The starting design is an 85-residue minibinder whose three helices lie against a helix-turn-helix conjugative transposon-like domain-containing protein from Paenibacillaceae.

Target sequence: MENKDDAEMITDRQLLELMQAVRQKDPEAMLQLIQLYKEDIVNISKFIHMPKEDAVSEIILEFLEYIQRSD

Starting design: MSVRELARISAELFIEFAEKGGKKKARAVLFFMGFAIMINKGQPKSYFEKLEKEFKKFLKENGLEDDEELNKLFEEFVKAYEEAN

This is the structural model for those sequences.
Amino acid sequence: MENKDDAEMITDRQLLELMQAVRQKDPEAMLQLIQLYKEDIVNISKFIHMPKEDAVSEIILEFLEYIQRSD
Amino acid sequence: MSVRELARISAELFIEFAEKGGKKKARAVLFFMGFAIMINKGQPKSYFEKLEKEFKKFLKENGLEDDEELNKLFEEFVKAYEEAN
């Protein structure tokens, strides 16, 4: 079987499938996408001059607002 | 171009970046979300400059420093910050 043991290490194909579900507004897919990029979100939040949890929330909201097909 | 339009364009490119450049190129979109927040919230120039440095480091570490799409978007965000501040 595969030697993958890190849930954060998905294939490019799996990412594309996840994105299709996010565009259909699947809330579980949205959470999975955020979890996949959680370390990047936290790292970028450190550069924003506001409380950490507020900065993390702002990045998540900004990302989700535009990546969904709500337009 | 307004920061809202830049953010929208960047996020819409996330899928294309993932298809062509994989998970690593798609990560650039998160940096662009950070830039957009800093512009919208009027963040201090020193904080904006630190994120610029981190973005350039990200490009170099991932072999993306010559990527025309990423550099063009980055320059637009820098211009938007300068116009707002």
């Amino acid at each position: 079987m595969e030697n993958k043991d890190d849930a954060e290490m998905i294939t490019d194909r799996q990412l594309l499938e996840l994105m299709q579900a996010v565009r259909q507004k699947d809330p579980e897919a949205m959470l999975q996408l955020i979890q996949l990029y959680k370390e990047d979100i936290v790292n970028i939040s450190k550069f924003i001059h506001m409380p950490k949890e507020d900065a993390v929330s702002e990045i998540i909201l900004e990302f989700l607002e535009y990546i969904q097909r709500s337009d | 171009m307004s920061v809202r339009e830049l953010a929208r364009i960047s996020a819409e490119l996330f899928i294309e970046f993932a298809e062509k450049g994989g998970k690593k190129k798609a990560r650039a979109v998160l940096f662009f979300m950070g830039f957009a927040i800093m512009i919208n919230k009027g963040q201090p120039k020193s904080y904006f400059e630190k994120l610029e440095k981190e973005f350039k480091k990200f490009l170099k570490e991932n072999g993306l420093e010559d990527d025309e799409e990423l550099n063009k978007l980055f320059e637009e965000f820098v211009k938007a910050y300068e116009e707002a501040n």

The binder's first helix runs past target Tyr66 and sets its Phe14 among target Met19, Tyr37, Phe63 and Ile67. The second helix lays Leu30, Met33 and Ile37 along a largely hydrophobic stretch of the target, while binder Arg27 pairs with target Asp40. The following loop and third helix cover target Phe47 and His49. All the structures and outcomes here come from computation, and none has been measured.

The first mutant is Q43Y, in the binder's loop, where Gln43 touches target Ile48 and His49 and hydrogen-bonds to the His49 backbone. By prediction, this is probably a neutral change. Tyrosine keeps those interactions, so the ring seems to add little, and small contact gains and losses elsewhere apparently cancel. Gln43 stays.

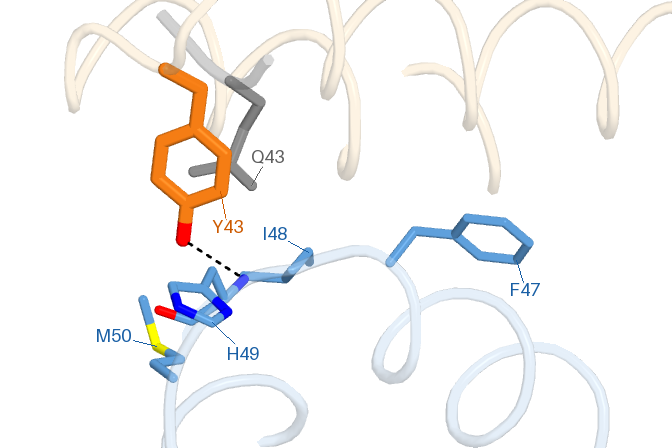
Q43Y beside target Phe47, Ile48, His49 and Met50, with the old side chain gray, the new one orange and target residues blue. The close-ups each come from a single predicted structure, whose polar contacts are dashed; the text counts only contacts that most of the models share.

V29W enlarges a second-helix valine that rests against target Phe63. Against the parent sequence, it is predicted to leave a poorer binder, and it is dropped. Tryptophan still reaches Phe63, but binder Met33 loses its contact with that ring. The indole may be crowding a neighbor without finding any new surface of its own.

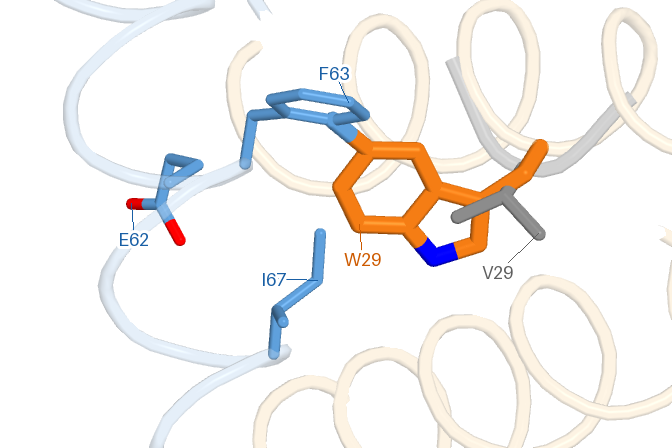
V29W with target Glu62, Phe63 and Ile67.

K23E reverses the charge of binder Lys23, which lies against target Ile10 and hydrogen-bonds to its backbone. Binding is expected to be on par with the parent sequence. Glutamate gives up Ile10 and hydrogen-bonds to target Tyr37 instead, which looks like an even trade. The lysine is retained.

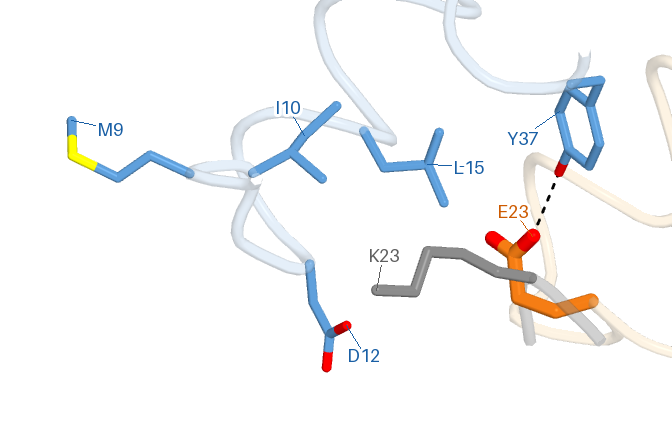
K23E with target Met9, Ile10, Asp12, Leu15 and Tyr37.

F31V shrinks a second-helix phenylalanine that touches target Ile44. The model makes this a probably neutral change, and it is not carried forward. Valine reaches Ile44 too, suggesting that a modest hydrophobic side chain is enough here.

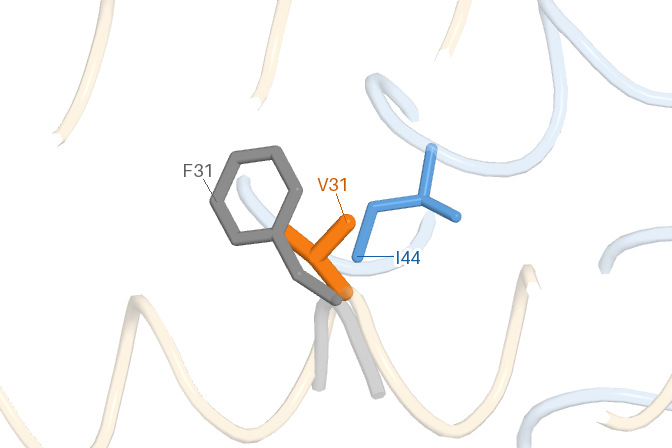
F31V with target Ile44.

In the third helix, K50R replaces a lysine lying against target Phe47. It is predicted to leave binding essentially unchanged. Arginine meets the same ring, and since both residues offer a long aliphatic stem with a positive tip, the target probably sees little difference. Lys50 remains.

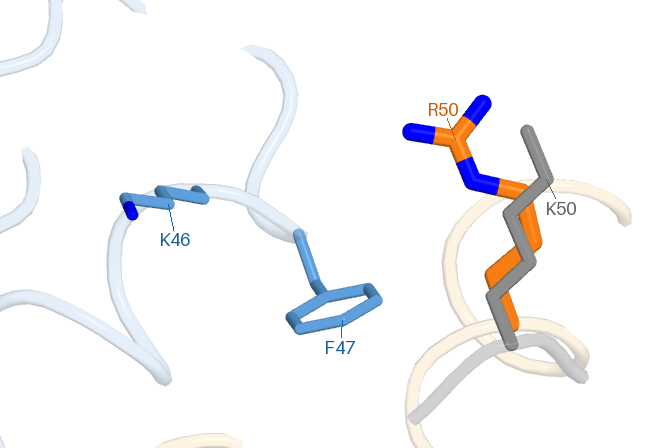
K50R with target Lys46 and Phe47.

One turn along, E54D shortens binder Glu54, which also touches target Phe47. This mutant should, by computation, bind about as well as the parent sequence. Aspartate holds both the contact and the charge, so the extra methylene appears dispensable. The parent sequence is unaltered.

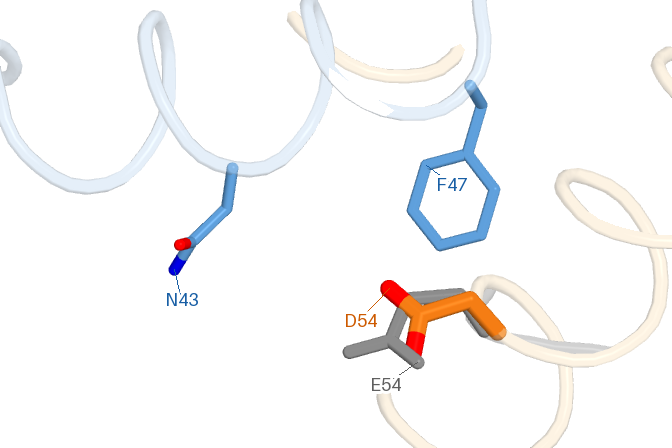
E54D with target Asn43 and Phe47.

I37W changes the second-helix isoleucine that sits among target Ile48, Glu58 and Ile59. The prediction is a worse binder, so Ile37 stays. Tryptophan keeps Ile48 and finds target Met50 but leaves Glu58 and Ile59. Binder Leu30 also loses target Phe63, and binder Met33 loses target Glu62. I suspect the ring is too large for the site and unseats this part of the helix.

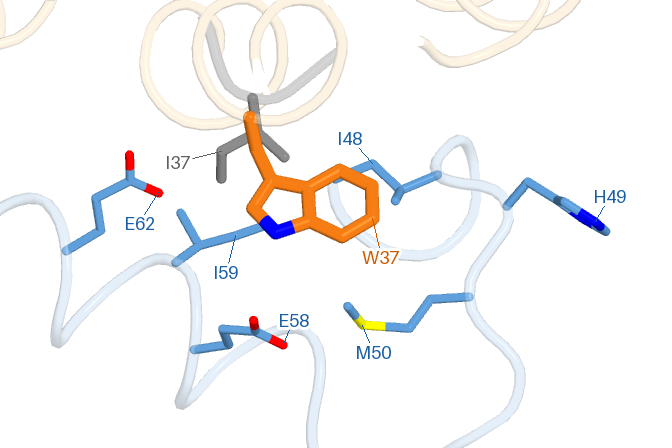
I37W with target Ile48, His49, Met50, Glu58, Ile59 and Glu62.

E12D shortens a first-helix glutamate that has no steady contact with the target. Against the parent sequence, it is predicted to give a better binder, and it is adopted. Aspartate has no steady partner in this model either, and binder Ile15 and Lys23 lose touch with target Met19 and Ile10, respectively. The contacts do not explain the gain.

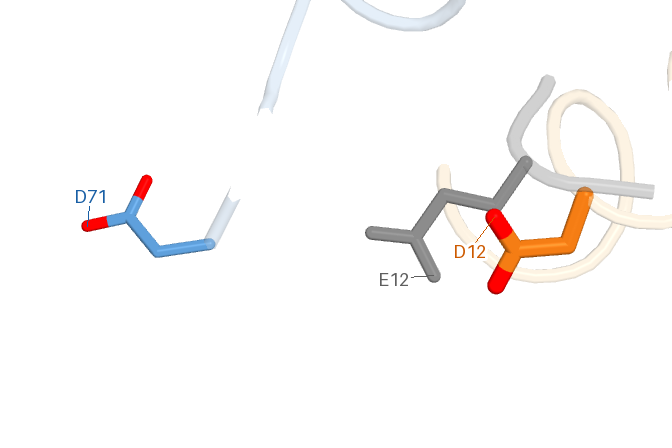
E12D with target Asp71.

R8Q removes the charge from binder Arg8, which lies against target Tyr66 and Arg69, bringing like charges close together. The mutant is expected to bind more strongly and becomes the parent sequence. Glutamine stays against Tyr66 and hydrogen-bonds to its backbone and to target Ser70. Relief of the repulsion and the new bonds probably both help, even though binder Lys41 loses a salt bridge to target Glu58.

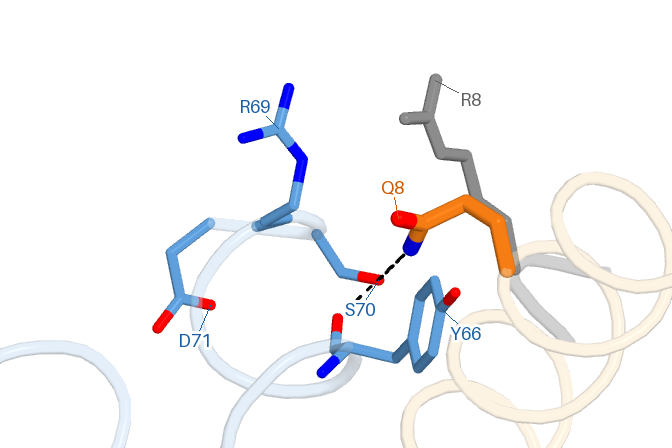
R8Q with target Tyr66, Arg69, Ser70 and Asp71.

M38A cuts back a second-helix methionine that, in the current model, only grazes target Phe47 and Ile48. It is computed to be a roughly neutral change and is not kept. Alanine makes no steady contact, and several hydrogen bonds rearrange elsewhere. The methionine was presumably contributing little.

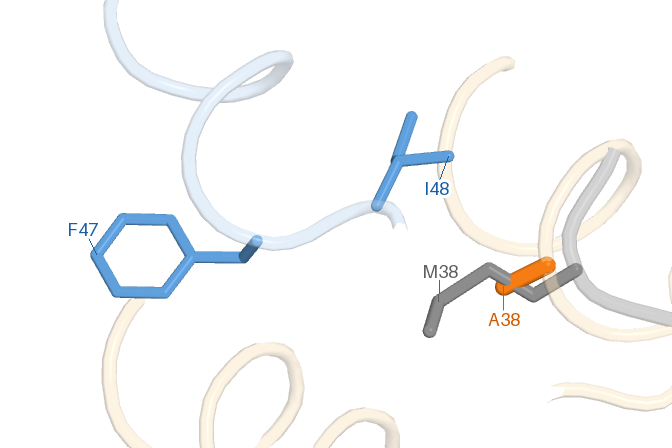
M38A with target Phe47 and Ile48.

Y47K replaces binder Tyr47, in the third helix, which leans on target His49 and hydrogen-bonds to it. Predicted binding is about unchanged from the parent sequence. Lysine keeps the contact without the hydrogen bond, and binder Lys41 picks up target Met50. The bond may be worth little, as exposed ones often are when water competes. Tyr47 stays.

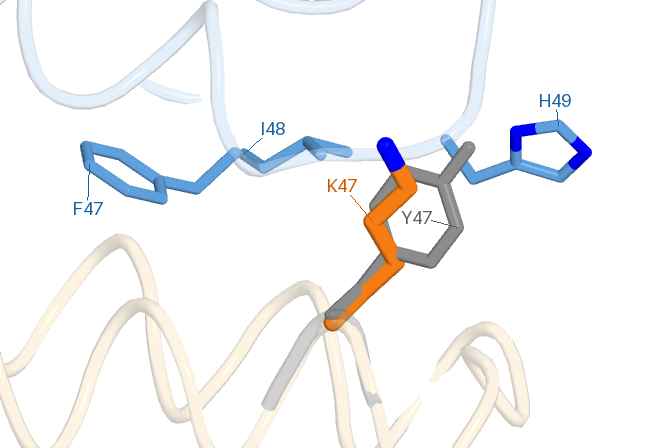
Y47K with target Phe47, Ile48 and His49.

N40L makes a second-helix position hydrophobic where the asparagine just brushes target Glu62. The mutant is expected to match the parent sequence, and it is set aside. Leucine only brushes Glu62 as well, so the position is probably too peripheral for its polarity to matter.

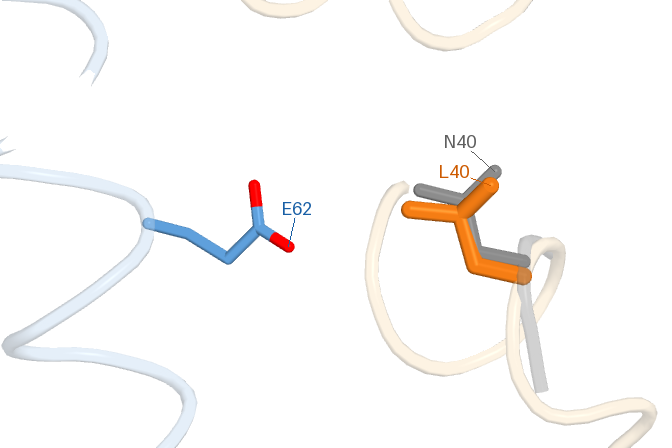
N40L with target Glu62.

Q8F puts an aromatic ring in place of binder Gln8, which touches target Tyr66 and hydrogen-bonds to its backbone and to target Ser70. The model points to a worse binder, and the glutamine is kept. Phenylalanine lies against target Tyr66 and Arg69 but makes neither hydrogen bond, and binder Phe14 loses target Leu33. Nonpolar contact seems a poor substitute for the amide.

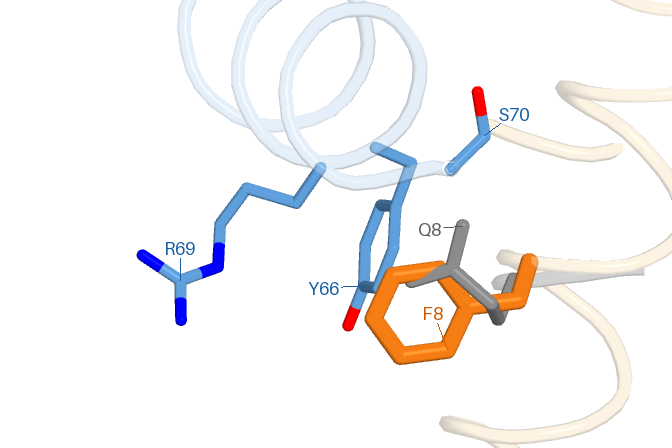
Q8F with target Tyr66, Arg69 and Ser70.

Next door, A7L enlarges a binder alanine that touches target Tyr66. Against the parent sequence, it is predicted to make a better binder, and it is carried forward. Leucine spans target Tyr66 and Glu62. Further along the helix, binder Ile15 gains target Met19 and Ile67, and binder Glu19 also meets that methionine. The leucine probably fills spare room and seats the first helix better, outweighing a few losses that include the bond from binder Gln8 to target Ser70.

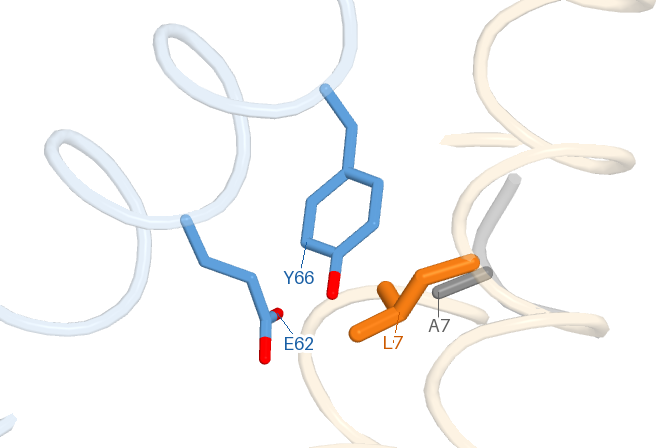
A7L with target Glu62 and Tyr66.

Y47S trims binder Tyr47, again removing the ring that touches and hydrogen-bonds to target His49. Binding is expected to be level with the parent sequence, which stands. Serine scarcely reaches target Phe47 and His49, and binder Pro44 loses His49, while binder Leu51 gains target Ile44. Taken with the lysine mutant, this suggests that little depends on the tyrosine.

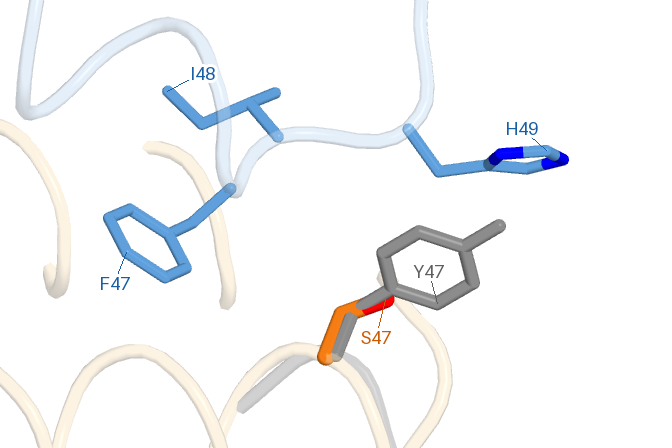
Y47S with target Phe47, Ile48 and His49.

Q8D introduces a negative charge at binder Gln8, which still lies against target Tyr66 and hydrogen-bonds to its backbone. The prediction is a far worse binder, and the change is rejected. Aspartate forms a salt bridge with target Arg69 but abandons Tyr66. Binder Ala11 and Ile15 lose target Ile67, and binder Phe14 loses target Leu33. A carboxylate cannot donate a hydrogen bond as the amide can, and pairing with Arg69 may draw the helix off its hydrophobic seat. Of the residues tried here, only glutamine makes the backbone bond, which is plausibly why it fares best.

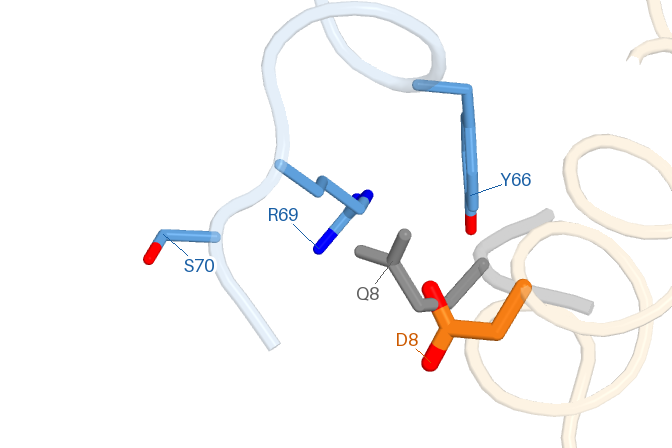
Q8D with target Tyr66, Arg69 and Ser70.

The best design carries A7L, R8Q and E12D, all in the first helix. It is predicted to bind far better than the start, and its interface is modelled with confidence.

Final design: MSVRELLQISADLFIEFAEKGGKKKARAVLFFMGFAIMINKGQPKSYFEKLEKEFKKFLKENGLEDDEELNKLFEEFVKAYEEAN

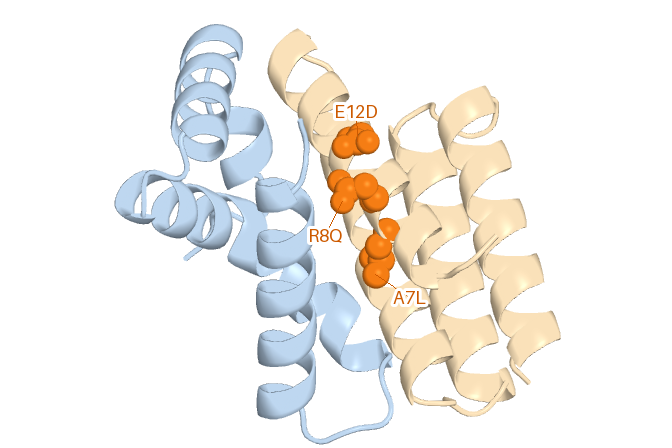
The whole final complex, with the target pale blue, the binder pale orange and the side chains that differ from the start as orange spheres.

What the predictions favor is a first helix fitted closely around target Tyr66. Binder position 7 does better with leucine than alanine, and position 8 prefers a neutral amide that can bond to the Tyr66 backbone. Aspartate is favored over glutamate at 12. It hydrogen-bonds to target Ser70 in the final model, though that bond was not evident when the gain appeared.

The hydrophobic center is carried by binder Phe14, Ile15, Leu30, Met33 and Ile37, against target Met19, Tyr37, Ile59, Phe63 and Ile67. Beside it, binder Arg27 pairs with target Glu8 and Asp40. Of these binder residues only Ile37 was varied, so the roles of the others are read from the structure. Binder positions 23, 31, 38, 40, 43, 47, 50 and 54, many of them facing target Phe47 and His49, tolerate the changes tried without predicted gain.

The models argue against tryptophan at binder positions 29 and 37, where the smaller branched side chains do better, and against arginine or phenylalanine at position 8. Most of all they disfavor aspartate there, where a tempting salt bridge to target Arg69 comes with the loss of Tyr66 and of the hydrophobic contacts beyond it.